The binder covers a strand near the C-terminus of its target, the loops on either side, and part of a helix near the N-terminus. The target is a putative 3-methyladenine DNA glycosylase from Bryobacterales.

Target sequence: MILPRAFYARPTVEVARGLLGKRLTMNGRGGRILEVEAYLPCGDEAAHAWRGRTPRTEVLFGPPGHAYVFLNYGMHYCLNVVAEPEGIPGCVLIRAVEGAGDGPGKLTRALGITLEHYGADLTKGPLKIHAAPEVSAMEVTPRIGIRRSALLPLRFRVAL

Starting design, an 81-residue minibinder: QSERPLEKMVATNKKTGEVHEAAISEFVGIIWLSVPLGNSTIELNLAKNPFKTPNVAHYYDKKKGLFILDFKGKTYEVKKV

Computed backbone of the complex, before any changes:
Amino acid sequence: MILPRAFYARPTVEVARGLLGKRLTMNGRGGRILEVEAYLPCGDEAAHAWRGRTPRTEVLFGPPGHAYVFLNYGMHYCLNVVAEPEGIPGCVLIRAVEGAGDGPGKLTRALGITLEHYGADLTKGPLKIHAAPEVSAMEVTPRIGIRRSALLPLRFRVAL
Amino acid sequence: QSERPLEKMVATNKKTGEVHEAAISEFVGIIWLSVPLGNSTIELNLAKNPFKTPNVAHYYDKKKGLFILDFKGKTYEVKKV
Repeated sequence: MILPRAFYARPTVEVARGLLGKRLTMNGRGGRILEVEAYLPCGDEAAHAWRGRTPRTEVLFGPPGHAYVFLNYGMHYCLNVVAEPEGIPGCVLIRAVEGAGDGPGKLTRALGITLEHYGADLTKGPLKIHAAPEVSAMEVTPRIGIRRSALLPLRFRVAL
Repeated sequence: QSERPLEKMVATNKKTGEVHEAAISEFVGIIWLSVPLGNSTIELNLAKNPFKTPNVAHYYDKKKGLFILDFKGKTYEVKKV
């Protein structure tokens, strides 16, 4: 079962925690989401939307359940899932997918996710997230690789 | 949005006796055992009983009336305050 739009139209942390253990697929290839980070619509200086609505961040202010893809430091594509009702720019970075890679750049490379998928509707088309049971345990930590709002406990990993 | 605390708990390192605050909390209709351990907080899904988590399996000990958390080679007993 594909996750419906209503799943994504929720507070950012609720979407982030709920994405753990769900299956991410690109053209039927993928696996379970093992690690995510939430980027909040307000009060979060590390979020791309912190600096406001720009052509790059436009999708974050649109309908939820769409992909926000960007090229990080000219090296790797990062896949984010747009959360919150339209107009509220929260998103969730996918950081690890079982079988596709432990790292945001590794998983996008393995799954063939590029800027071509910017704005892709996750409720239909080739890039999808499928329903799965809630995880039994998770670890919550600060996010990694950021300098601003660095203490917010917005990194969620399936715990083993 | 954050978890809504329901019960105060205490986590005790079984080997050292070190004590950590913990809680049973509600988040989006799911009850979690929340155990802050340094820079990490471990969340155990109490609605998803141990049948599905062999690495965190059997985290409720009926005889002792407490939860067992094994994390990074350490064992914690977690009970109501």

Every structure and binding effect here is a prediction model's informed guess, not a measurement. Each step applies several mutations to the parent, the best design so far. Mutated residues always belong to the binder.

At the start, binder residues 40 to 45 pair with the target's Ser136 to Val140 through backbone hydrogen bonds. Binder Phe27 and Glu3 meet the target helix.

## Step 1: positions 27, 42 and 45

Benchmarked against the parent, the variant with Phe27 to Gln, Ile42 to Ser and Asn45 to Tyr ranks far lower for predicted binding. In the parent, Phe27 lies against the target's Val13, Glu14 and Arg17, Ile42 rests on its Glu139, and Asn45 hydrogen-bonds to its Val135 and Ser136. The variant has no reliable pose, so lost hydrophobic cover is only a plausible cause.

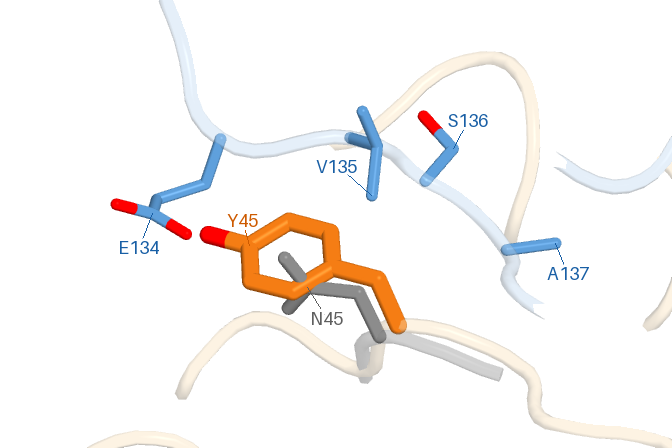
Asn45 to Tyr, overlaid on the parent's pose near target Glu134 to Ala137, with the old side chain gray, the new one orange and the target blue. Dashes in these pictures mark polar contacts in a single prediction; the text counts only contacts that most of the models share.

## Step 2: positions 1, 28 and 43

Gln1 to Ile, Val28 to Ala and Glu43 to Leu together seem to enhance predicted affinity. Leu43 keeps the backbone bond to target Met138 and extends its side-chain contact to Val140, a nonpolar pair that should suit leucine. Ala28 still meets target Glu14, while Ile1 leaves target Pro11 and only grazes Glu14. Binder Lys48 and Asn55 gain hydrogen bonds to the backbone of target Glu134 and Leu160, respectively. No mutation can take sole credit, and all three carry into the new parent.

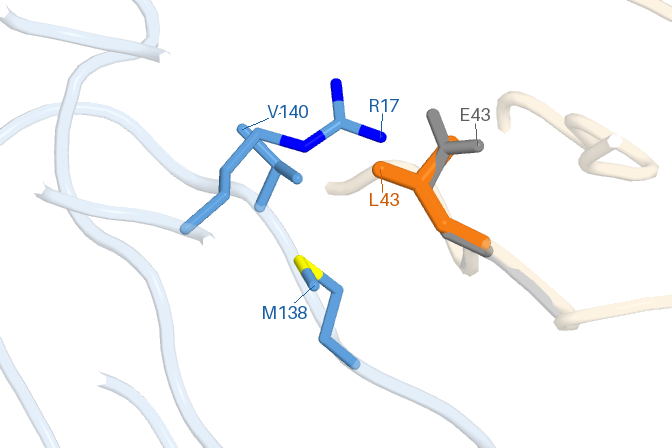
Glu43 to Leu beside target Arg17, Met138 and Val140.

## Step 3: positions 39, 48 and 55

If we introduce Asn39 to Lys, Lys48 to Leu and Asn55 to Glu, we see looser predicted binding. Lys39 only skims target Pro142, where Asn39 sat snugly. Leu48 stays on target Ser136 but cannot hydrogen-bond to Glu134, and Glu55 touches target Leu160 without the former bond. Binder Lys72 also loses its salt bridge to target Glu139. Any of these losses could contribute.

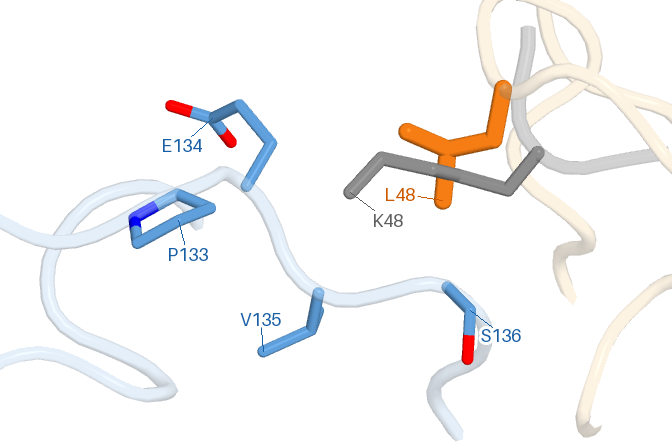
Lys48 to Leu beside target Pro133 to Ser136.

## Step 4: positions 1, 4 and 48

Per the model, binding after Ile1 to Gln, Arg4 to Glu and Lys48 to Asp moves sharply downward. Positions 1 and 4 have little or no target contact before or after. Asp48 gives up lysine's contacts with target Glu134 and Ser136, perhaps because a short, acidic side chain is unwelcome near a glutamate.

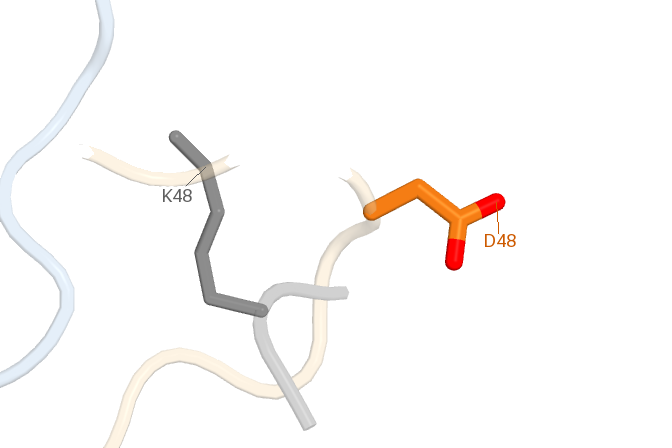
Lys48 to Asp, with the parent overlaid on the new pose and no target residue near enough to draw.

## Step 5: positions 1, 39 and 42

Ile1 to Gln, Asn39 to Ile and Ile42 to Leu may leave the binder about as potent as the parent, by the model's estimate. Gln1 reaches target Pro11 and hydrogen-bonds to the Val13 backbone, while Ile39 loosens the contact with target Pro142. Leu42, like isoleucine, only brushes the target strand. The changes may offset one another or matter little, and the parent stays.

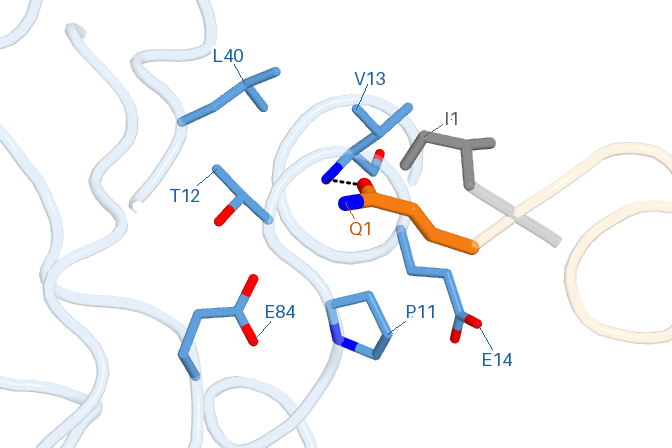
Ile1 to Gln near target Pro11, Val13 and Glu14.

## Step 6: positions 3, 42 and 44

Set against the parent, the variant with Glu3 to Met, Ile42 to Val and Leu44 to Tyr ranks far lower for computed binding. Uncharged Met3 loses the salt bridge to target Arg17, and binder Phe27 slips from target Glu14 and Arg17 toward Met138 and Phe156. Val42 remains marginal. Tyr44 sits more fully on target Ala137, but apparently cannot make up for the disturbed helix contact.

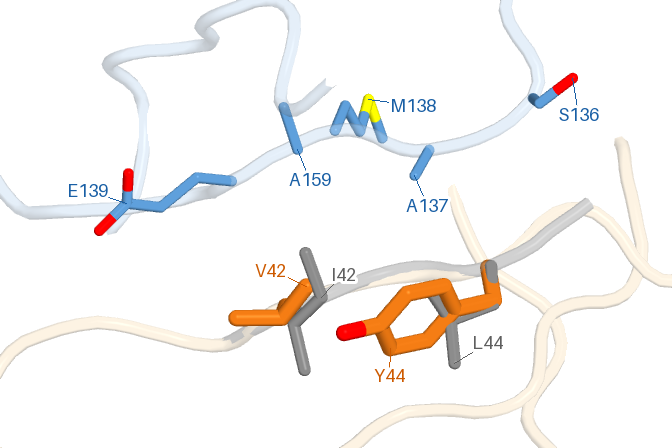
Ile42 to Val and Leu44 to Tyr along target Ser136 to Glu139, with Ala159 nearby.

## Step 7: positions 1, 43 and 51

Ile1 to Leu, Leu43 to Arg and Phe51 to Glu seem to diminish modelled affinity greatly. Arg43 keeps leucine's contacts but brings a positive charge near target Arg17, which probably repels it. Glu51 still meets target Ser136, though with a carboxylate in place of a ring, and Leu1 stays peripheral. Binder Asn45 also loses its bond to target Val135.

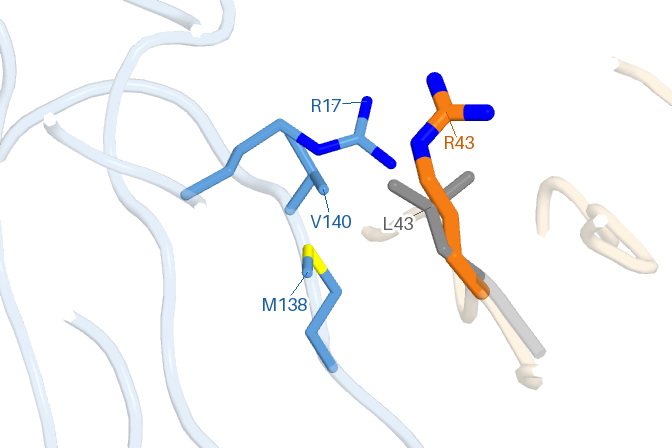
Leu43 to Arg beside target Arg17, Met138 and Val140.

## Step 8: positions 27, 44 and 45

With Phe27 to Ala, Leu44 to Trp and Asn45 to Gln, we see much looser predicted binding. Gln45 preserves asparagine's hydrogen bonds, and Trp44 leans more fully on target Ala137. Ala27, however, retains only a faint touch on target Arg17, and binder Lys48 loses its contacts. Removing the ring from the helix is a likely cause.

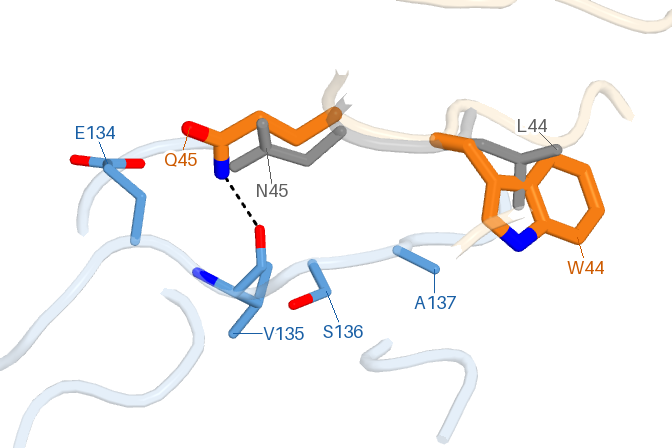
Asn45 to Gln and Leu44 to Trp beside target Glu134 to Ala137.

## Step 9: positions 1, 27 and 39

In the model, Ile1 to Leu, Phe27 to Thr and Asn39 to Asp move binding far downward. Leu1 picks up target Val13, but Thr27 hardly reaches Glu14 and Arg17, and binder Glu3 loses its salt bridge. Asp39 only skims target Pro142. Threonine is probably too small to cover the helix as phenylalanine does.

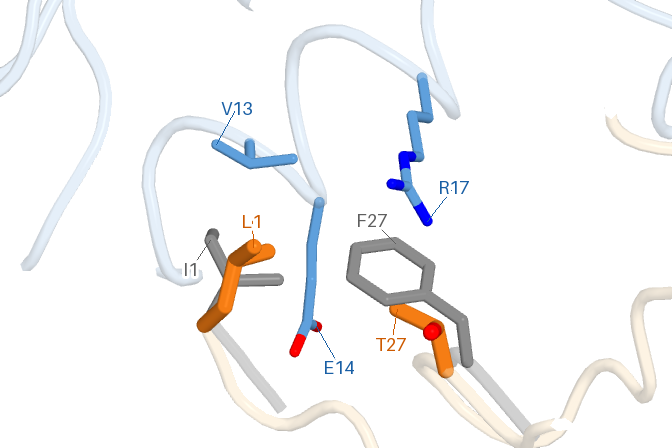
Phe27 to Thr and Ile1 to Leu against target Val13, Glu14 and Arg17.

## Step 10: positions 27, 30 and 41

Phe27 to Lys, Ile30 to His and Thr41 to Met may render the binder far less potent than the parent, the model suggests. The parent's Ile30 rests on target Glu134, and its Thr41 pairs with the backbone of target Val140. The variant cannot be placed with confidence, so its contacts offer no explanation, though it again lacks the ring at 27.

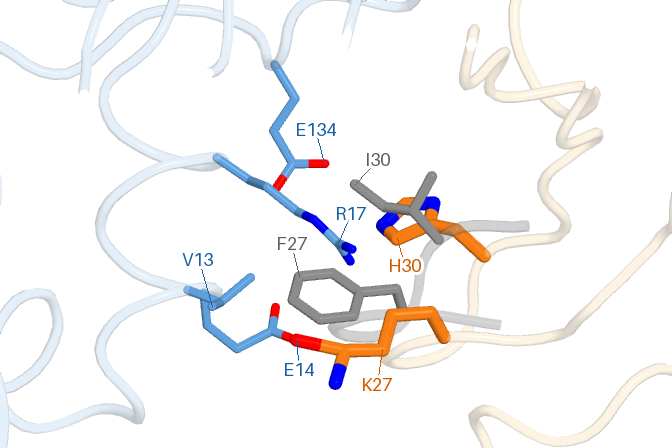
Phe27 to Lys and Ile30 to His with target Val13, Glu14, Arg17 and Glu134.

## Step 11: positions 39, 43 and 55

Compared with the parent, the variant with Asn39 to Lys, Leu43 to Glu and Asn55 to Glu ranks lower for predicted binding. Glu43 forms a salt bridge with target Arg17 but gives up Val140. Lys39 and Glu55 loosen the hold on target Pro142 and Leu160, respectively. Read with step 2, this hints that nonpolar contact at 43 is worth more than a charge pair.

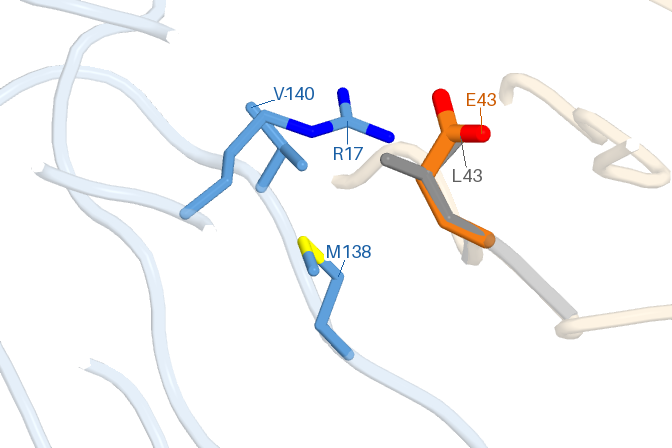
Leu43 to Glu beside target Arg17, Met138 and Val140.

## Step 12: positions 29, 39 and 55

Gly29 to Asp, Asn39 to Arg and Asn55 to Lys seem to reduce computed affinity. Position 29 stays off the target, Arg39 keeps the contact with target Pro142, and Lys55 still hydrogen-bonds to target Leu160, now through its own backbone. These contacts do not explain the decline.

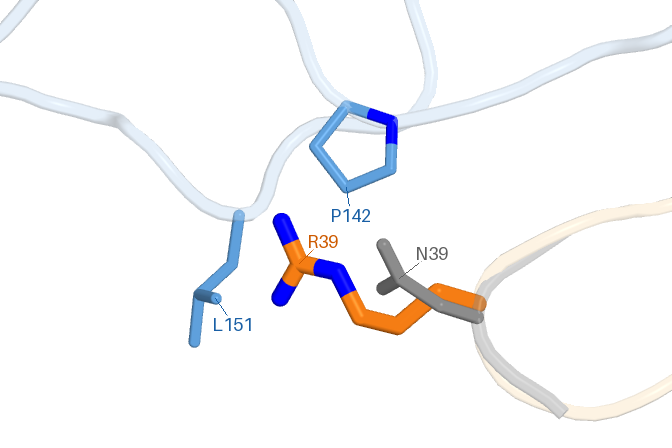
Asn39 to Arg near target Pro142 and Leu151.

## Step 13: positions 3, 27 and 40

If we introduce Glu3 to Val, Phe27 to Met and Ser40 to Asp, the prediction is much looser binding. No dependable pose emerges. Valine cannot form Glu3's salt bridge to target Arg17, methionine lacks Phe27's flat ring, and aspartate would put a negative charge where Ser40 hydrogen-bonds to target Glu139. Each could be harmful.

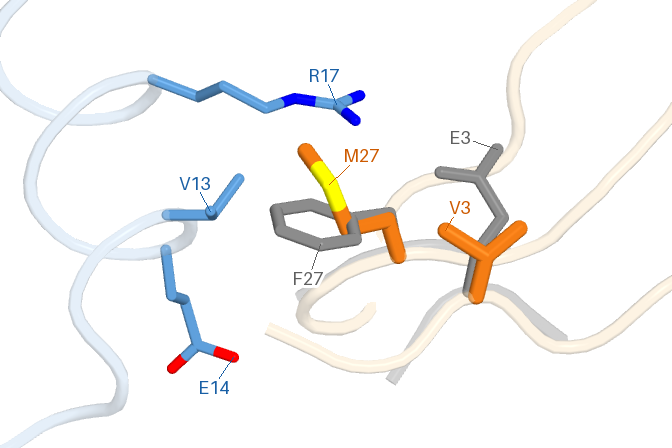
Phe27 to Met and Glu3 to Val, overlaid on the parent's pose at target Val13, Glu14 and Arg17.

## Step 14: positions 48, 49 and 55

Per the model, binding after Lys48 to Leu, Asn49 to Ala and Asn55 to Glu moves upward. Glu55 forms a salt bridge with target Arg157, lies against Ala159 and Leu160, and adds backbone pairing with Leu160, despite sitting near the like-charged Glu139. Leu48 keeps target Ser136 but loses the Glu134 bond, and position 49 stays off the target. Binder Val56 and His58 gain contacts with target Ala137 and Ser136, respectively. All three mutations carry into the new parent.

Step 3 also has Leu48 and Glu55, so the difference lies in avoiding Lys39, adding Ala49, or both.

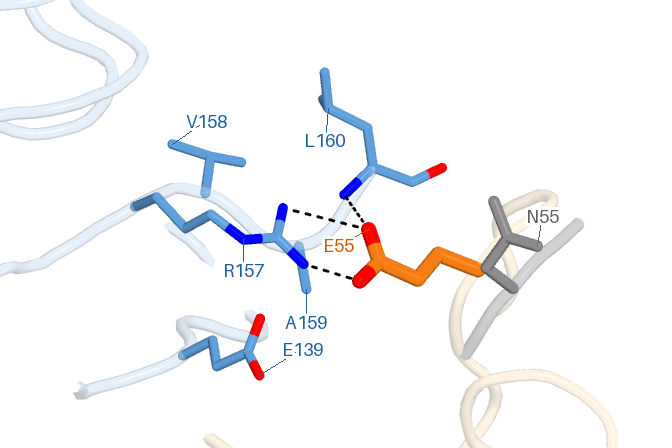
Asn55 to Glu among target Glu139 and Arg157 to Leu160.

## Step 15: positions 1, 7 and 76

Ile1 to Gln, Glu7 to Met and Tyr76 to Phe may leave the binder about as potent as the parent, by prediction. Gln1 settles on target Pro11 and Glu14, where Ile1 only grazes Pro11. Positions 7 and 76 make no lasting target contact. As in step 5, extra contact at the binder's N-terminus brings no evident gain, and the parent stays.

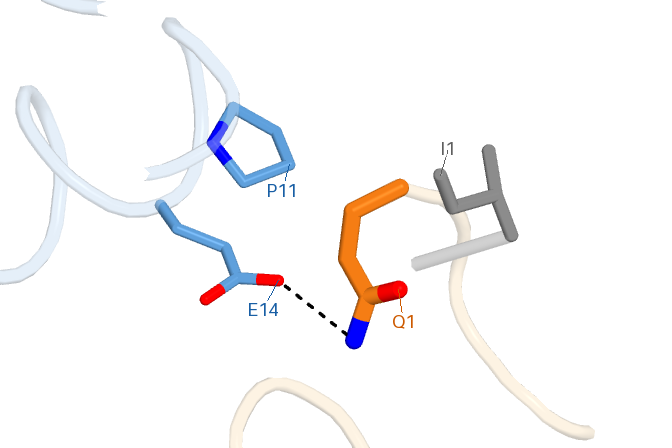
Ile1 to Gln beside target Pro11 and Glu14.

## What the target favors

The best design comes from step 14. It carries Gln1 to Ile, Val28 to Ala, Glu43 to Leu, Lys48 to Leu, Asn49 to Ala and Asn55 to Glu. Its interface is modelled confidently, and it is predicted to bind better than the start.

Final sequence: ISERPLEKMVATNKKTGEVHEAAISEFAGIIWLSVPLGNSTILLNLALAPFKTPEVAHYYDKKKGLFILDFKGKTYEVKKV

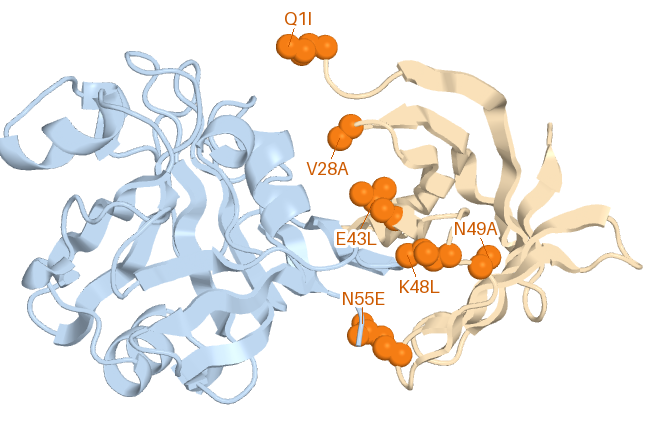
The final complex, with the target pale blue, the binder pale orange and side chains that differ from the start as orange spheres.

The predictions favor a binder strand that pairs through positions 41, 43 and 45 with the target's Val140, Met138 and Ser136. They favor nonpolar Leu43 over target Met138 and Val140, and Ser40 and Lys72 as partners for target Glu139. On the target helix, they favor aromatic Phe27 and acidic Glu3 beside Arg17: every variant replacing either fares far worse in the model, though always with other mutations present. Glu55 can engage the target's Arg157 and C-terminus, but only in some combinations, while position 1 looks tolerant.

The predictions argue against a positive charge at 43, acids at 40 or 48, a charged residue at 39, and large aromatics at 44. Since no mutation is tested alone, these cautions remain inferences.